# Fitting an antibody Fv to a putative Se/S carrier protein

The surface this antibody covers on its target, a putative Se/S carrier protein-like domain-containing protein, is made of a helix, neighbouring strands and their adjoining loops. It mixes nonpolar side chains with charged ones.

Target sequence: MRRKRQYIVLSFASTARAMGWEKECAARGIPGRLIPLPSEITAGCGLGWRMPPEDWQAWQSQLNDAGYDAATPVEQ

Starting Fv: VH: EVQLVESGGGLVQPGGSLRLSCAASGFTFSSYTMHWVRQAPGKGLEWIGEINPGSGYTNVHEKFKDRFTISVDKAKNSAYLQMNSLRAEDTAVYYCTRERGRGEGFGALDVWGQGTLVTVSS VL: DIQLTQSPSSLSASVGDRVTITCRASESVNEYASLFFQWYQQKPGKAPKLLIYAASKLQSGVPSRFSGSGSGTDFTLTISSLQPEDFATYYCQQLDATITFGQGTKLEIK

The predicted pose of the binder on its target:
């Protein structure tokens, strides 16, 4: 069994918003990646932005612009 | 049976306003993002915008933001498109459509209404 | 906005023919572009109907003669043996920060 890592997943109100956020992150150098939401996250559209917890903490000032619905800790 | 039914189309003069309705049935309305798409006669499909009925989040394409507003009434399982300052080029069939549920085809529009015709003419 | 260009804009074919329609995006939306790509069929006077989602997955109720493929910027819809009921216009669609449709391909049956 592989050891899982901790992540923070931002969930969004629409798939188009999640896609738009990915483009903003690429332009600003904000870390993370777009993923299909894991099944334990019931809020949001079905796409999320996954970040390591340390990046979630370090980048808070820019993440406030994302307009995400929730930030959920997950193991993957 | 899953259904979307548009209404409210008709003839309107330039500069006028019109409100389109989309009545949903056969599914949990608050669980699906709803979209408006239009098609001018003989032309292709053009996305107008979206609304998440659960959260109230709306996103209208920049081309339409200043004239069109999308809203919902969850109690009536209905979405609305308010169109203001109408122009001749807004003449089209207007569709409401539902985005597939989570985990299946992102951005895929799996249920469409029959469309309602809006004609903007003097 | 991403631009989608379909080729050809129209074609005529005979019942039984294999038909291929392509859709090219002006850029790839991300490394997973195929997950956000769809094909629709629209018959005259009717609403569009979802045919293929996620580039290659068949929507429920769609005949198996329809198939899709592609990734990045280049996507293809194939009808393996054309039937009379396949006379229609076909649209590709890409999810990005907005939804964009191709200009359509009108398929006429000889």
């Amino acid at each position: 069994m592989r050891r899982k890592r901790q992540y923070i997943v931002l969930s969004f109100a629409s798939t188009a918003r999640a896609m738009g956020w990915e483009k903003e992150c690429a332009a600003r150098g904000i870390p993370g990646r777009l993923i299909p939401l894991p099944s334990e996250i019931t809020a949001g559209c079905g796409l999320g932005w996954r970040m390591p917890p340390e990046d979630w903490q370090a980048w808070q000032s820019q993440l406030n612009d994302a307009g995400y619905d929730a930030a959920t800790p997950v193991e993957q | 049976e899953v259904q979307l039914v548009e209404s409210g189309g008709g003839l309107v003069q330039p500069g006028g306003s019109l409100r389109l309705s989309c009545a949903a049935s056969g599914f949990t309305f608050s669980s699906y993002t709803m979209h408006w798409v239009r098609q001018a006669p003989g032309k292709g499909l053009e996305w107008i915008g979206e609304i998440n009925p659960g959260s109230g989040y709306t996103n209208v394409h920049e081309k339409f933001k200043d004239r069109f507003t999308i809203s919902v009434d969850k109690a009536k399982n209905s979405a609305y498109l308010q169109m203001n300052s109408l122009r001749a080029e807004d003449t089209a069939v207007y569709y409401c459509t539902r985005e597939r549920g989570r985990g299946e085809g992102f951005g895929a529009l799996d249920v469409w209404g029959q469309g309602t015709l809006v004609t903007v003419s003097s | 906005d991403i631009q989608l260009t379909q080729s050809p804009s129209s074609l005529s074919a005979s019942v039984g023919d294999r038909v291929t329609i392509t859709c090219r995006a002006s850029e790839s939306v991300n490394e997973y572009a195929s997950l956000f790509f769809q094909w629709y069929q629209q018959k005259p006077g009717k609403a569009p109907k979802l045919l293929i989602y996620a580039a290659s997955k068949l929507q429920s109720g769609v005949p198996s003669r329809f198939s899709g493929s592609g990734s990045g910027t280049d996507f293809t819809l194939t009808i393996s043996s054309l039937q009379p009921e396949d006379f229609a216009t076909y649209y590709c669609q890409q999810l990005d920060a907005t939804i964009t449709f191709g200009q359509g391909t009108k398929l006429e049956i000889k």

Numbering is sequential along each chain, and binder residues are marked VH or VL. All structures here are computed, as is every verdict on whether an edit strengthens, weakens or maintains binding; none is measured.

In the starting model, VH meets the target around Ala13 and Ser14 and reaches the loop holding Ile41 and Thr42. VL covers target Met19 and pairs with the target's charged Glu22, Lys23 and Arg33.

## Trial 1: VL N30D

N30D is predicted to be very harmful relative to the starting design. VL Asn30 lies against target Glu22 and hydrogen-bonds to it, whereas the aspartate variant cannot be placed reliably. Aspartate has a similar shape but lacks the amide donor, and probably repels the glutamate.

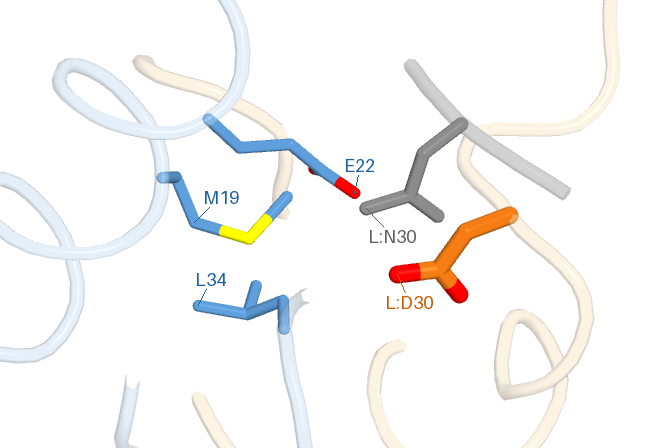
VL N30D, with the old side chain in gray, the new one in orange and target Met19, Glu22 and Leu34 in blue. Each close-up shows one of several predicted models, with close polar atoms joined by dashes; the text goes by what most predictions agree on, which may be fewer bonds.

## Trial 2: VH T33I

By the score, T33I is far superior, and it is carried forward. VH Thr33 only grazes target Ala13, and isoleucine brushes both Ala13 and Ser14. Replacing a hydroxyl with more hydrocarbon may suit the site, but such light contacts do not explain so large a gain.

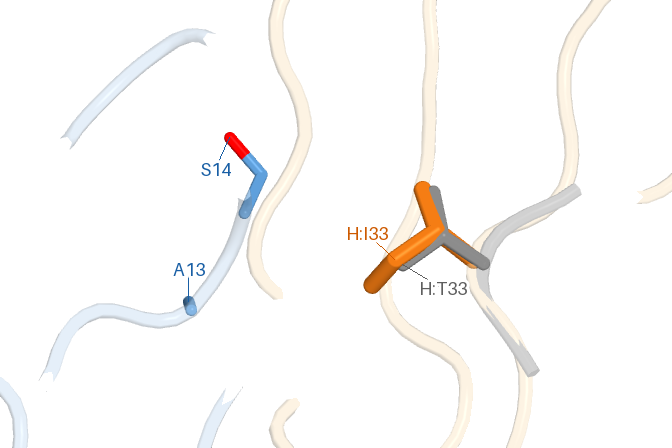
VH T33I beside target Ala13 and Ser14.

## Trial 3: VL L95T

L95T is far inferior by the score to the best design so far. VL Leu95, in CDR-L3, rests on Thr15, Ala16 and Met19 of the target helix. Threonine yields no dependable model of the complex and is probably too short and polar to cover this patch.

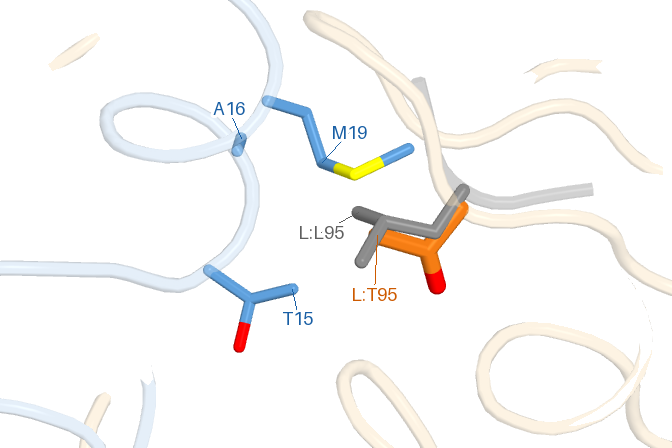
VL L95T with target Thr15, Ala16 and Met19.

## Trial 4: VH Y57S

The prediction for Y57S is strongly harmful. VH Tyr57, in CDR-H2, spreads across target Ala13, Ser14 and Arg17. With serine the binding geometry becomes uncertain, which suggests that a small hydroxyl-bearing residue cannot replace the broad ring.

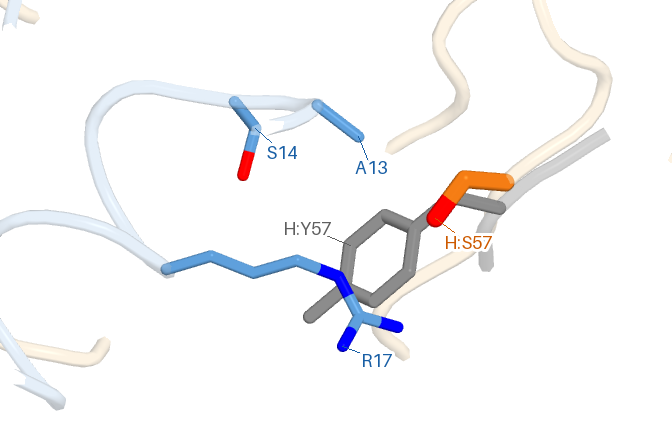
VH Y57S with target Ala13, Ser14 and Arg17.

## Trial 5: VH G103R

G103R is predicted to be helpful and joins VH T33I in the best design so far. VH Gly103, in CDR-H3, has no lasting contact with the target. Arginine lies against target Leu37 and hydrogen-bonds to the backbone of Leu37, Pro38 and Ile41. Its long side chain ends in several donors, a natural match for a loop's exposed carbonyls.

Other contacts shift too. VL Tyr32 settles onto target Leu34 and Pro36 and bonds to the Leu34 backbone. VH Glu99 loses its hydrogen bond to target Thr15, and VH Arg102 loses those to the target backbone at Ile41 and Thr42. The gain may reflect this whole exchange.

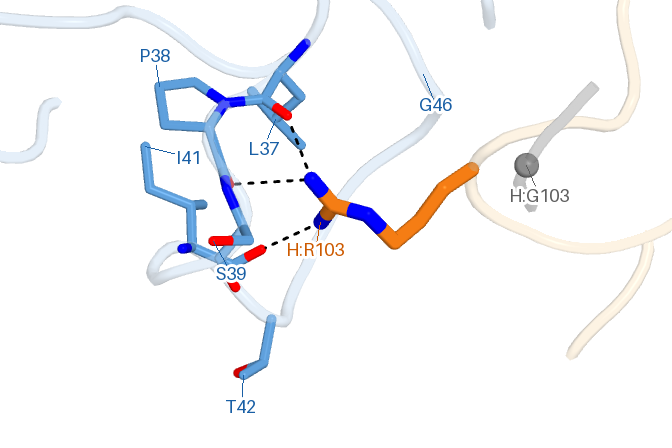
VH G103R, with the old binder laid onto the new pose, near target Leu37, Pro38, Ile41 and Thr42.

## Trial 6: VL L95T

Tried with VH Arg103 present, L95T is again predicted to be very harmful. VL Leu95 now sits on target Thr15 and Met19, and threonine once more leaves the complex unsettled. The new CDR-H3 contacts apparently cannot make up for the leucine.

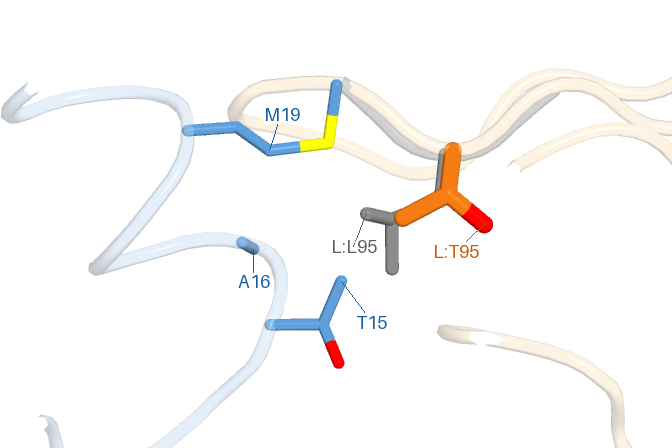
VL L95T beside target Thr15, Ala16 and Met19.

## Trial 7: VL L95R

The score puts L95R far below the best design so far. Leucine's packing on target Thr15 and Met19 gives way to a model too uncertain to read. Arginine has ample length, so the likely trouble is placing a bulky charged group against a largely nonpolar patch.

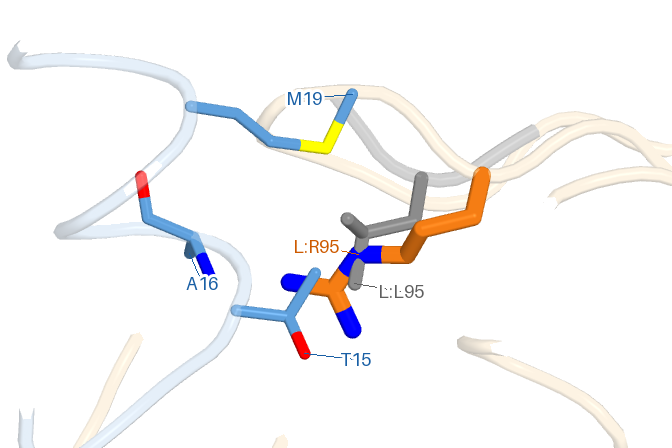
VL L95R with target Thr15, Ala16 and Met19.

## Trial 8: VL V29P

V29P is predicted to be harmless but offers no clear gain, so valine stays. VL Val29 only skims target Met19 at this stage, while proline packs against it and adds a backbone hydrogen bond to target Lys23.

VH Glu99 and Arg102 recover bonds to the target, but VH Arg103 loses those to target Pro38 and Ile41, and VL Tyr32 its bond to target Leu34. Gains and losses seem to cancel.

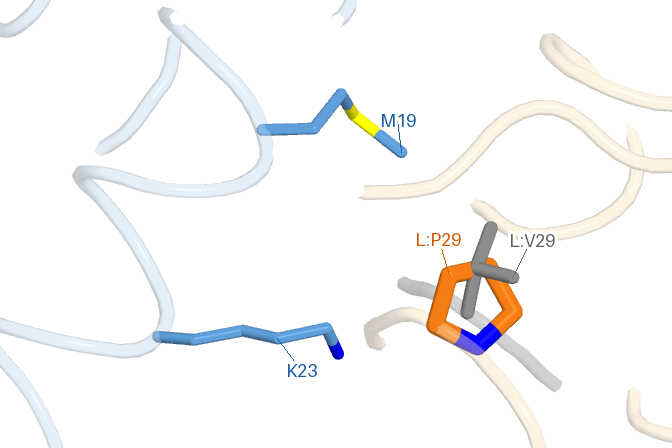
VL V29P with target Met19 and Lys23.

## Trial 9: VH R103T

R103T is inferior by the score. Threonine keeps none of arginine's contacts with the target loop, presumably for lack of reach, and VL Tyr32 loses its hold on target Leu34 and Pro36. VH Glu99 and Arg102 gain hydrogen bonds, which appear not to compensate.

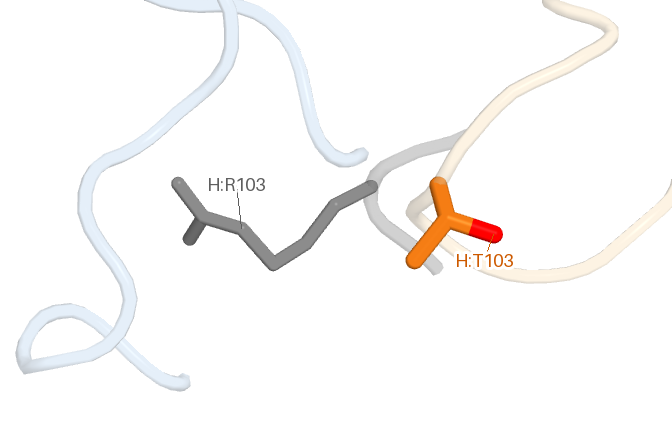
VH R103T, with the old binder laid onto the new pose and no target residue near enough to draw.

## Trial 10: VL N30H

A strongly harmful effect is predicted for N30H. Histidine keeps the hydrogen bond to target Glu22 but not asparagine's packing. Neighbouring VL Glu31 loses its salt bridge to target Arg33, and VH Arg103 loses bonds to the target loop, although VH Glu99 and Arg102 regain contacts. A donor alone seems insufficient here, and the ring may fit less well than the compact amide.

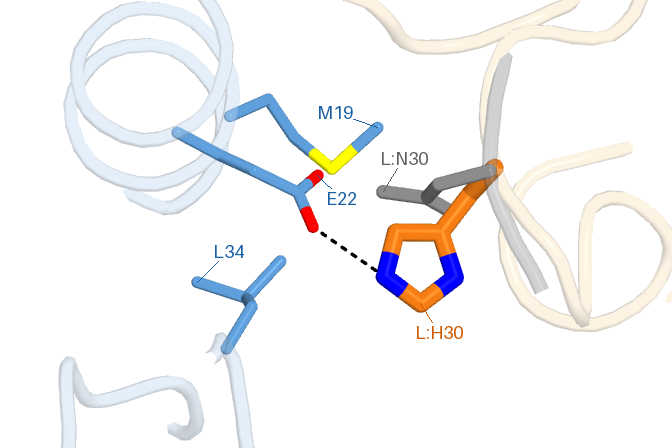
VL N30H with target Met19, Glu22 and Leu34.

## Trial 11: VH I33K

By the score, I33K is far inferior. In the best design so far, VH Ile33 packs against target Cys45, while the lysine variant has no trustworthy placement. A charge is probably costly where a nonpolar side chain sits comfortably.

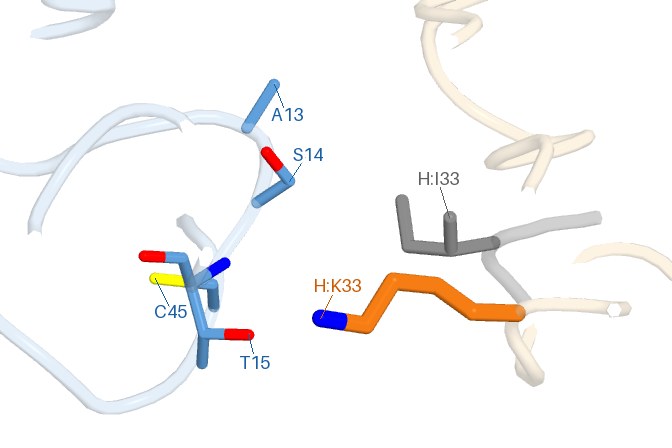
VH I33K with target Ala13, Ser14, Thr15 and Cys45.

## Trial 12: VL L95K

L95K is predicted to be severely harmful. No convincing arrangement emerges once lysine replaces the leucine on target Thr15 and Met19. Together with threonine and arginine, this points to a need for hydrophobic packing at the position.

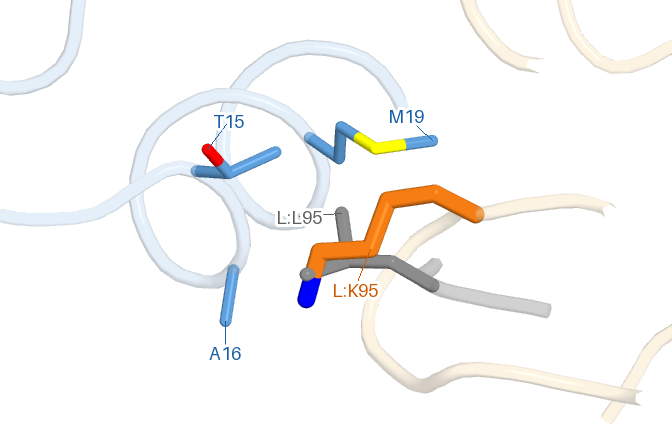
VL L95K with target Thr15, Ala16 and Met19.

## Trial 13: VH R103L

R103L comes out inferior by the score. Leucine cannot donate arginine's hydrogen bonds to the target backbone and finds no stable contact of its own. Some VH contacts are gained, but VL Asn30 loses its packing on target Glu22 and VL Glu31 its salt bridge to target Arg33. Nonpolar bulk seems a poor substitute for long-reaching donors.

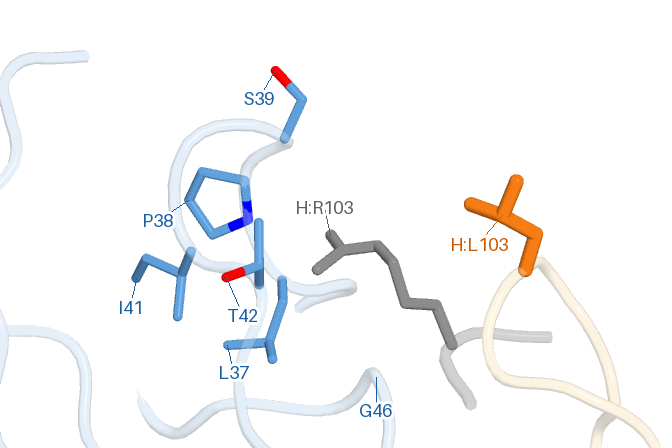
VH R103L with target Leu37, Pro38, Ile41 and Thr42.

## Trial 14: VL A97Y

The computed effect of A97Y is very harmful. VL Ala97 lightly touches target Ala16, Met19 and Gly20, whereas tyrosine leans on target Lys23. VH Glu99 and Arg102 regain contacts, but VL Tyr32 loses target Leu34 and VH Arg103 its bond to target Pro38. A large ring so near the helix may displace the binder.

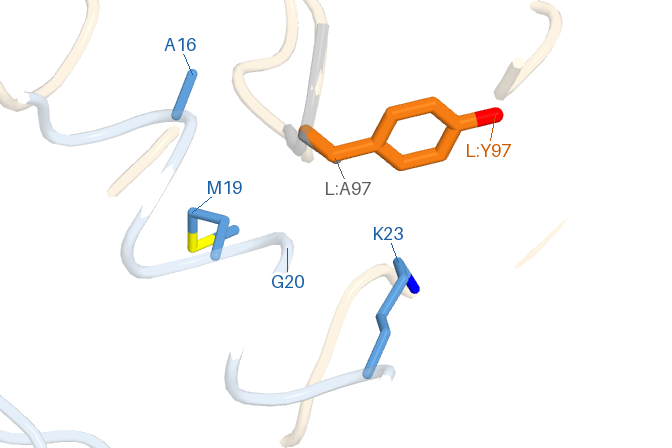
VL A97Y with target Ala16, Met19, Gly20 and Lys23.

## Trial 15: VH N59F

N59F is predicted to be harmful. VH Asn59 just reaches target Ala16, and phenylalanine makes no persistent contact, a local change that explains little. The cost may lie elsewhere: although VH contacts with target Thr15 increase, VH Arg103 loses bonds to target Pro38 and Ile41, and VL Glu31 loses its salt bridge to target Arg33.

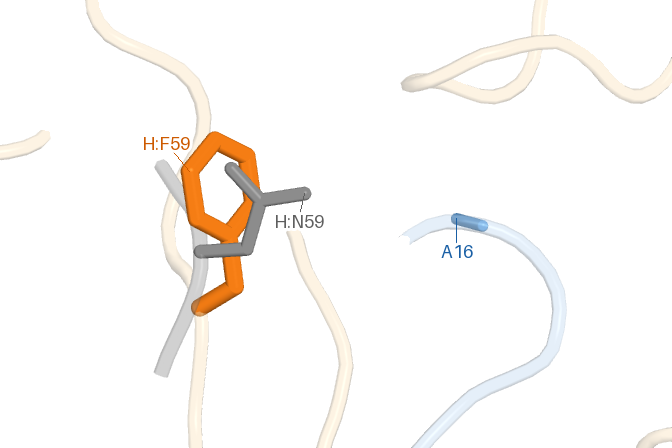
VH N59F beside target Ala16.

## The resulting design: VH T33I/G103R

The best design overall carries VH T33I/G103R with VL unchanged. It is far superior to the start by the score, and its interface is predicted with moderate confidence.

Final sequence: VH: EVQLVESGGGLVQPGGSLRLSCAASGFTFSSYIMHWVRQAPGKGLEWIGEINPGSGYTNVHEKFKDRFTISVDKAKNSAYLQMNSLRAEDTAVYYCTRERGRREGFGALDVWGQGTLVTVSS VL: DIQLTQSPSSLSASVGDRVTITCRASESVNEYASLFFQWYQQKPGKAPKLLIYAASKLQSGVPSRFSGSGSGTDFTLTISSLQPEDFATYYCQQLDATITFGQGTKLEIK

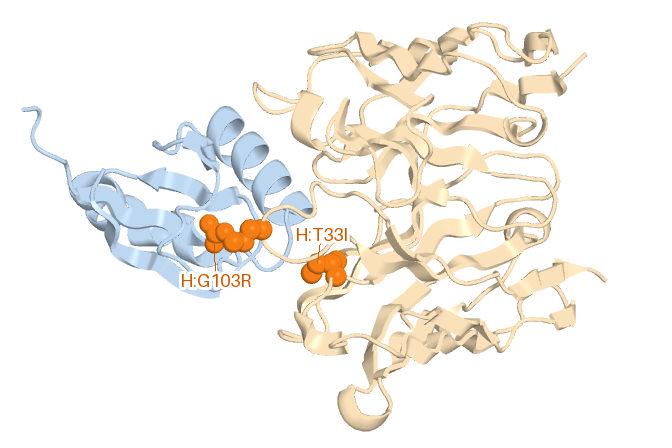
The whole final complex, with the target in pale blue, the binder in pale orange and the side chains changed by VH T33I/G103R as orange spheres.

## What this target wants from a binder

The predictions favor hydrophobic cover over target Thr15 and Met19, supplied by VL Leu95 and Phe36, and a broad ring at VH 57 against target Ala13 and Arg17. They favor a compact neutral amide at VL 30 facing target Glu22, nonpolar isoleucine at VH 33 near target Cys45, and arginine at VH 103 to reach the target backbone at Leu37, Pro38 and Ile41.

The modelled interface also includes contacts from positions never edited. VL Glu31 and Asp96 form salt bridges with target Arg33 and Lys23, VL Tyr32 rests on target Leu34 and Pro36, and VH Glu50 and Asn52 hydrogen-bond to target Ser14 and Ala13.

The predictions disfavor polar or positively charged residues at VL 95, aspartate or histidine at VL 30, lysine at VH 33, serine at VH 57, and shorter side chains at VH 103. They also argue against large rings at VL 97 and VH 59, where a light contact does not mean that more bulk will help.